Interviewer: A histidine sits among the largely hydrophobic residues of this site on the ascorbate-specific PTS system EIIA component from Bacilli.

The target is: MINMLPEDQITVVEKVKDWREAVDLASQPLLKKNLITNVYVENMKQSVLDNGPYMVLTDYFALMHAKAGEGVNEQSMSLLVTKEEVSMEGKPVKIFLVLAAEDSEKHLESLQQIMAIFMDDDNYQTIINGDLEKIKQLFNKGE

The starting minibinder is: SKIRKIILYIYSKLLSAPPEDLEAILEEVRRKFKEVLPKEENYEEILKDIEKKIKPFWKAFYQ

Modelled complex:
């Protein structure tokens, strides 16, 4: 099974200046590996500006994404957790999950597996608390 | 809790399906919520919030 959230694509910080900085920080591991380009980062920010905070799915959780294929070299994900909440256009967020898809139809299994981790109440609390080493274990448990 | 699990389940289904399946998935969601909703007093508002968010989500992803 391909691990879409390897340890070097999981980041915890104490706080950020604003939600734009959160998007930048969440994107850095993907940019560093050339999995996405700055076009995708700007498209994600523009989507928030154009449509409001629709990507905030539930308490503290934002699924950051933009149009598949534009600025995406390889399907990838990145997780940023801020220990202090960030206002995203009026919604409090601590979890920024970046989803970059090459094609709108190729991310199915990876997304479902990742979402299942967030559905567990104990896992969610661990992630919200920003315990980096425990978070890495949640997404990188062997077999 | 229950509401978060339901919301994330719904989005995992909707984001994993082609756009033409949207109405069928929404009907399944309405049925699943109906089985849970004796414990939730404002179920229609919850469904409306999800439906409002999913259009821009779908548009941003599937364009």
């Amino acid at each position: 099974m391909i691990n879409m959230l390897p340890e070097d694509q999981i980041t915890v910080v104490e706080k950020v200046k604003d939600w734009r900085e959160a998007v930048d920080l969440a994107s850095q591991p993907l940019l560093k590996k050339n999995l996405i380009t700055n076009v995708y980062v700007e498209n994600m920010k523009q989507s928030v500006l154009d449509n409001g905070p629709y990507m905030v799915l539930t308490d503290y959780f934002a699924l950051m994404h933009a149009k598949a294929g534009e600025g995406v070299n390889e399907q990838s994900m990145s997780l940023l957790v801020t220990k202090e909440e960030v206002s995203m256009e009026g919604k409090p967020v601590k979890i920024f999950l970046v989803l970059a898809a090459e094609d709108s139809e190729k991310h199915l299994e990876s997304l479902q597996q990742i979402m299942a981790i967030f559905m567990d109440d104990d896992n969610y609390q661990t992630i919200i608390n920003g315990d980096l080493e425990k978070i890495k274990q949640l997404f990188n448990k062997g077999e | 809790s229950k509401i978060r699990k339901i919301i994330l389940y719904i989005y995992s289904k909707l984001l994993s399906a082609p756009p033409e399946d949207l109405e069928a998935i929404l009907e399944e969601v309405r049925r699943k919520f109906k089985e849970v909703l004796p414990k939730e007093e404002n179920y229609e508002e919850i469904l409306k919030d999800i439906e409002k968010k999913i259009k821009p989500f779908w548009k941003a992803f599937y364009q």

How do they meet?

Designer: That histidine, H65, and the target's Y54 face binder helix 3, while helix 1 covers target L57, M115, F118 and M119. All structures and binding changes here are computed, not measured. Each step mutates the template, meaning the best design so far.

Interviewer: What does I to V at position 7 do?

Designer: Predicted binding is about the same, so the template stays. The shorter helix 1 side chain still reaches target L57 but loses T58, apparently a dispensable contact.

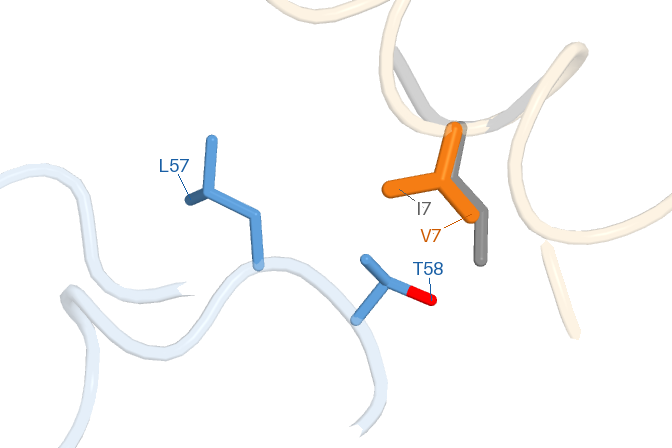
I to V at position 7 near L57 and T58, with the old side chain gray, the new one orange and target residues blue. These views use one predicted model apiece and draw its polar contacts as dashes; some don't hold up in repeat predictions, and the text doesn't count them.

Interviewer: And K to H at position 5?

Designer: It ranks level and is not kept. Either side chain rests against target M119, though binder R4 loses its hydrogen bond to that residue's backbone.

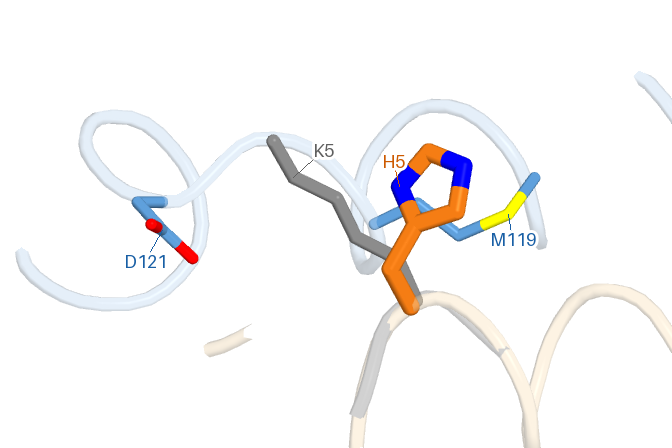
K to H at position 5, beside target M119 and D121.

Interviewer: In helix 3, what about P to L at position 56?

Designer: Predicted affinity increases, and this becomes the template. Leucine keeps target Y54 and loses N51, while binder K53 gains Y54 and binder L15 gains target L99. Leucine may suit the helix better than proline does.

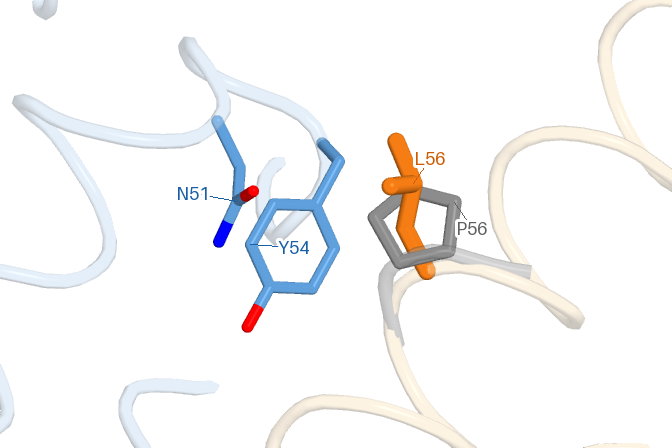
P to L at position 56, beside target N51 and Y54.

Interviewer: Next door, F to K at position 57?

Designer: Predicted binding is weaker, so phenylalanine stays. Its ring lies against target L63 and H65, whereas lysine meets only Y54. A flexible, charged chain probably fills that space poorly.

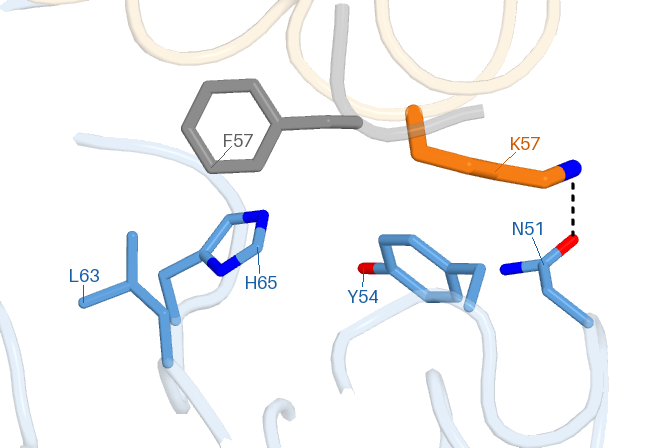
F to K at position 57, with target Y54, L63 and H65.

Interviewer: Suppose L to Y at position 56 comes with F to E at position 57?

Designer: The pair ranks far worse and is dropped. Tyrosine touches target N51 and Y54. Glutamate meets Y54 and hydrogen bonds to H65 but leaves L63, and binder F61 loses its backbone bond with target A68. Charge at 57 is again a suspect, though neither mutation is isolated.

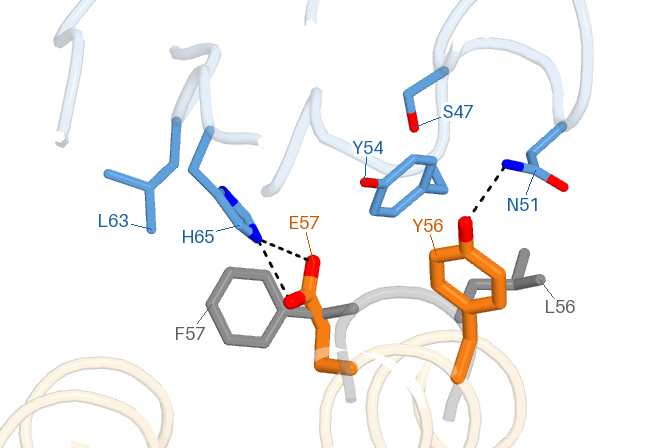
L to Y at position 56 and F to E at position 57, with target N51, Y54, L63 and H65.

Interviewer: Back in helix 1, L to E at position 8?

Designer: That is computed to be unfavorable, and leucine remains. It sits among the target's F61, M115, F118 and M119. Glutamate loses target F61 and adds a hydrogen bond to the M119 backbone, probably too little to pay for burying an acid.

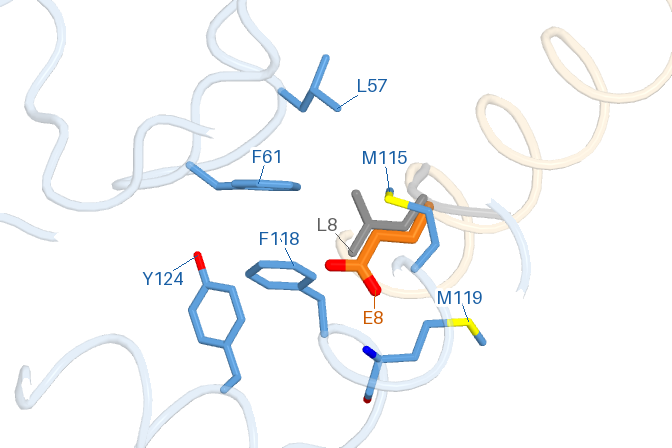
L to E at position 8, among target F61, M115, F118 and M119.

Interviewer: How does L to W at position 15 fare?

Designer: Predicted affinity is lower, so the template stands. Tryptophan retains target L99, L108 and L111 and adds H65 and A101, but binder F61 loses H65. The bulky helix 1 ring may be crowding helix 3.

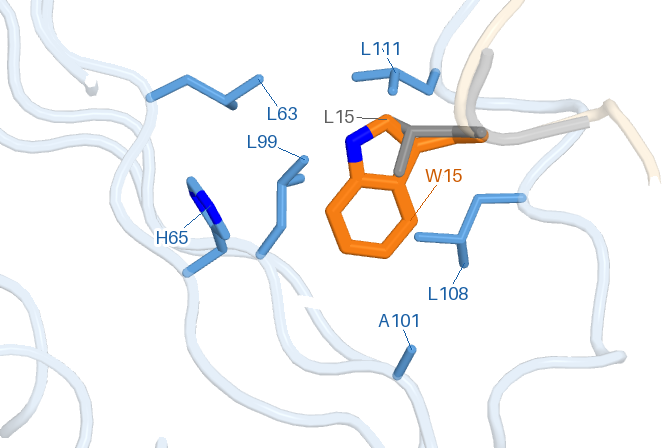
L to W at position 15, with target H65, L99, A101, L108 and L111.

Interviewer: What about Y to R at position 11?

Designer: Predicted binding is much weaker, and the mutation is discarded. Tyrosine leans from helix 1 onto target L57, while arginine cannot be placed reliably. The nonpolar leucine plausibly prefers a ring to a charge.

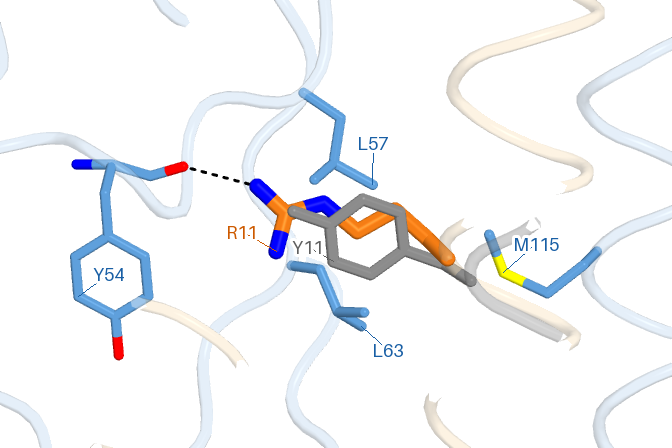
Y to R at position 11, near target Y54, L57, L63 and M115.

Interviewer: And Y to W at position 9?

Designer: The ranking hardly moves, so tyrosine stays. Either ring only grazes target M119, so the extra bulk finds no new partner.

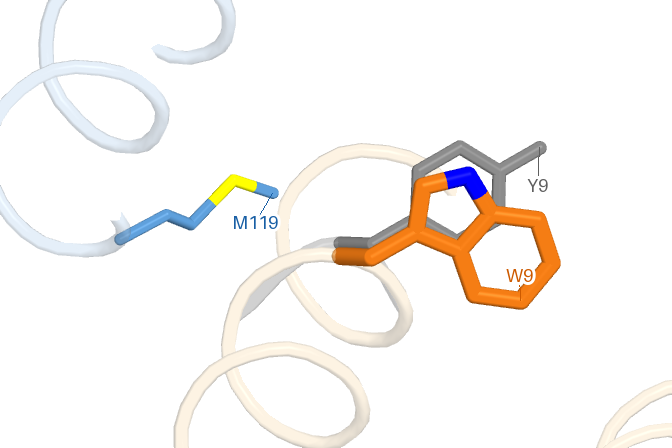
Y to W at position 9, near target M119.

Interviewer: What comes of K to M at position 2 with A to V at position 60?

Designer: Predicted affinity is higher, and both enter the template. Position 2, in helix 1, has no lasting target contact either way. In helix 3, alanine's backbone hydrogen bond with target K67 gives way to valine nestling against Y54, H65 and A66. That packing may help, but this step cannot separate the mutations.

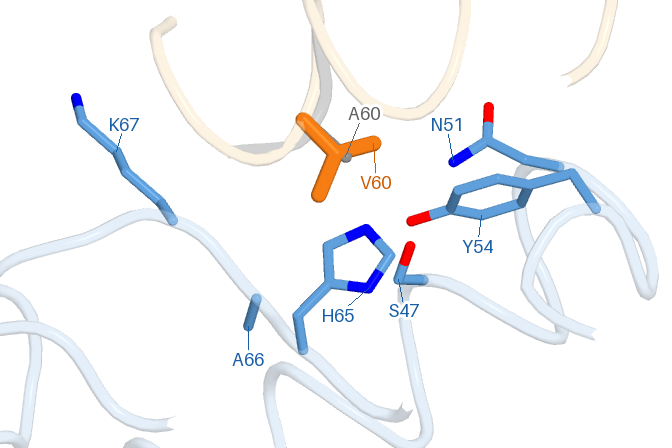
A to V at position 60, with target Y54, H65, A66 and K67.

Interviewer: How about K to Q at position 13?

Designer: Predicted affinity is essentially unchanged, and lysine stays. It has no stable target partner, and glutamine merely brushes target Q112, while binder S16 loses its hydrogen bond there.

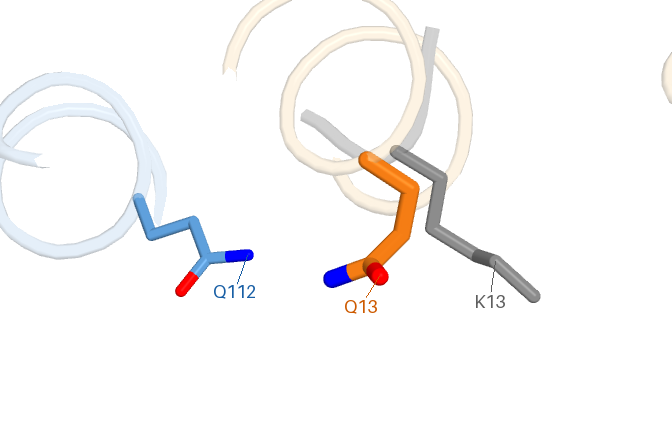
K to Q at position 13, near target Q112.

Interviewer: What does L to M at position 8 give?

Designer: A similar ranking, so no new template. Methionine keeps target F61, F118 and M119 but loses M115, and binder Y11 gains target L63. Another nonpolar chain seems acceptable here.

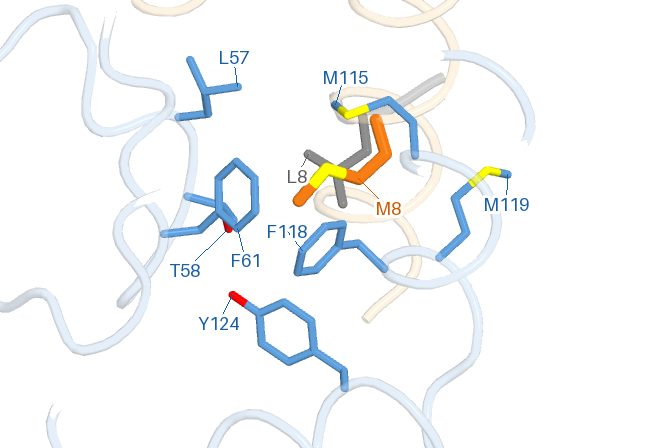
L to M at position 8, among target F61, M115, F118 and M119.

Interviewer: Further along helix 1, S to K at position 16?

Designer: Predicted binding holds steady, and serine remains. Its hydrogen bond to target Q112 becomes a packing contact with lysine. Binder P18 gains target S104 and E105, while binder Q63 loses a backbone hydrogen bond to target K67, so the changes may cancel.

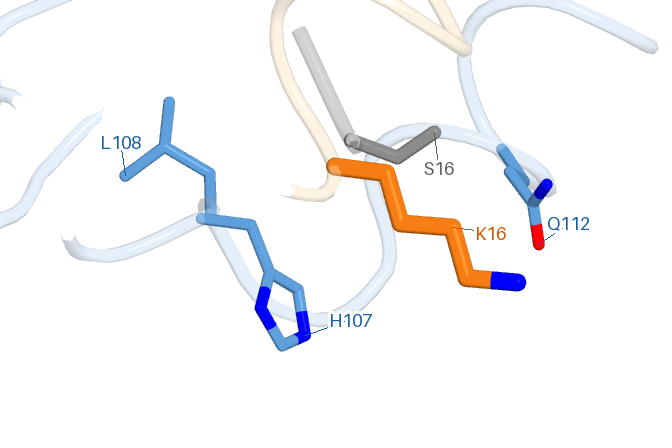
S to K at position 16, near target H107, L108 and Q112.

Interviewer: And Y to I at position 11 together with V to W at position 60?

Designer: Predicted affinity decreases sharply, and neither is kept. Isoleucine retains target L57 and adds M115, but tryptophan holds only A66, losing Y54 and H65. Binder K53 and F61 lose hydrogen bonds to target V56 and A68 respectively, although binder F57 gains contacts. The missing ring at 11, the bulk at 60, or both could be responsible.

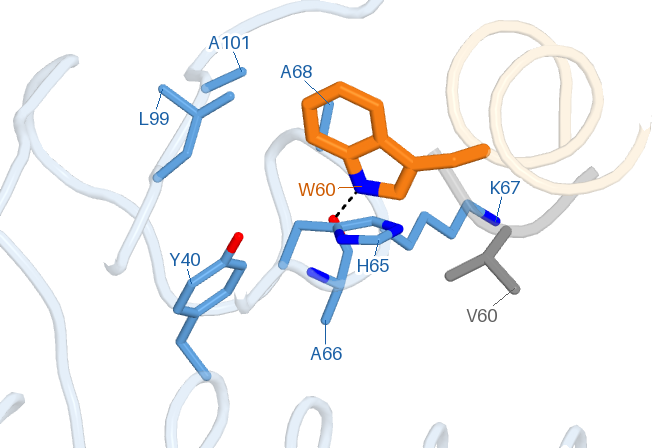
V to W at position 60, with target H65, A66, K67 and A68.

Interviewer: What about the binder's F to N at position 61?

Designer: It ranks about equally, so phenylalanine stays. Asparagine gives up packing against target H65, A68, L99 and A101 but preserves the backbone hydrogen bond with A68. At this end of helix 3, the backbone may matter more than the ring.

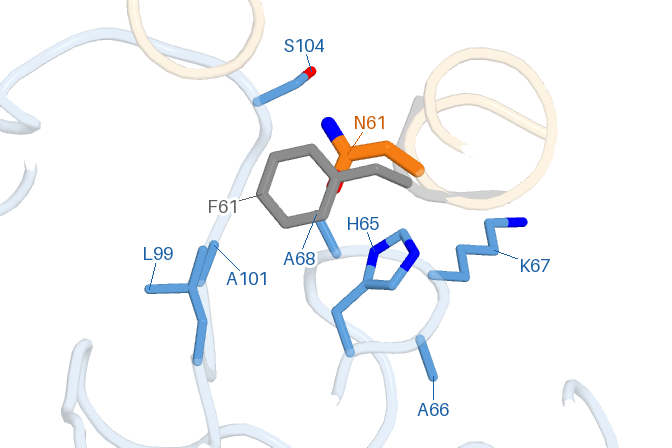
F to N at position 61, with target H65, A68, L99 and A101.

Interviewer: And L to P at position 8?

Designer: Predicted binding is little changed, and leucine is retained. Proline touches only target M119, and binder R4 and I7 lose contacts while Y9, L15 and F57 gain some. Proline usually strains a helix, and the contacts don't fully explain this tolerance. It does suggest that glutamate's problem is charge more than lost packing.

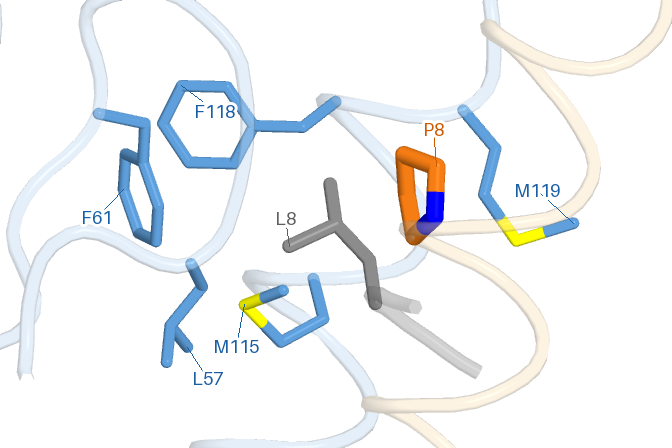
L to P at position 8, among target F61, M115, F118 and M119.

Interviewer: What happens with K to A at position 5?

Designer: Predicted binding is stronger, and alanine joins the template. Lysine by now forms a salt bridge with target D121, whereas alanine sits against M119. Binder L8, Y9 and L15 gain target T58, M119 and L63 respectively, while binder R4 loses its bonds to the target backbone and I7 leaves target L57. Since histidine brings no gain on the starting design, small size may be what lets helix 1 settle.

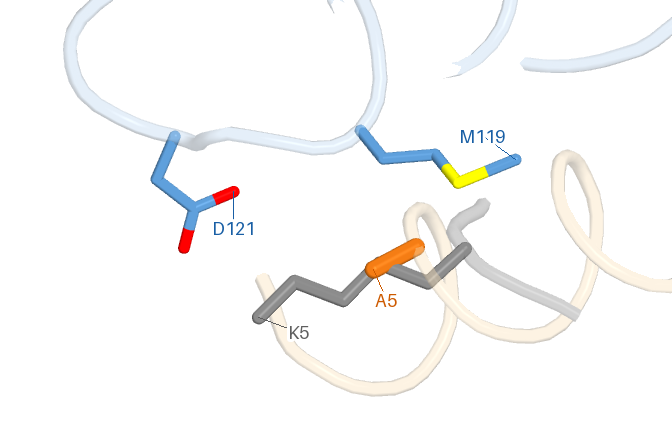
K to A at position 5, beside target M119 and D121.

Interviewer: Which design is best overall?

Designer: That one, carrying M2, A5, L56 and V60. It ranks far better than the start, with a confidently predicted interface.

Its sequence is: SMIRAIILYIYSKLLSAPPEDLEAILEEVRRKFKEVLPKEENYEEILKDIEKKIKLFWKVFYQ

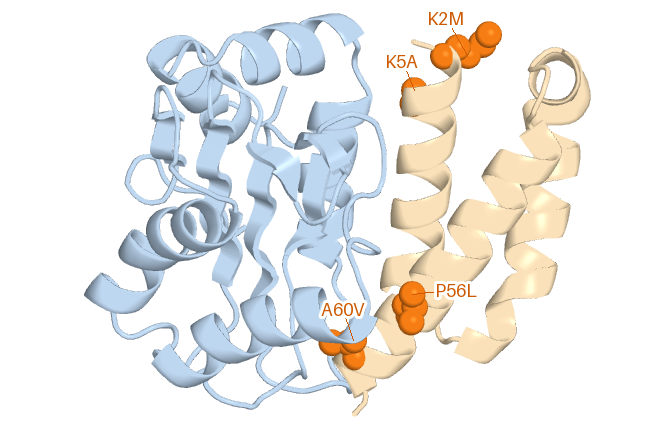
The final complex, with the target pale blue, the binder pale orange and side chains that differ from the start as orange spheres.

Interviewer: So what does this target want from a binder?

Designer: The predictions favor well-sized, mostly nonpolar side chains on two helices. On helix 1, that means a small residue at 5 against target M119, an uncharged one at 8 by M115 and F118, tyrosine at 11 over L57, and leucine at 15 by L63 and L111. Helix 3 favors leucine at 56, phenylalanine at 57 and probably valine at 60, surrounding target Y54 and H65. Polar links complete the interface: binder R4 to target D121, binder K53 to the backbone of target V56, and the binder backbone at 61 to target A68.

The predictions disfavor charge at 8, 11 or 57, and tryptophan at 15 and possibly 60. The substitutions at 7, 9, 13, 16 and 61 make little difference.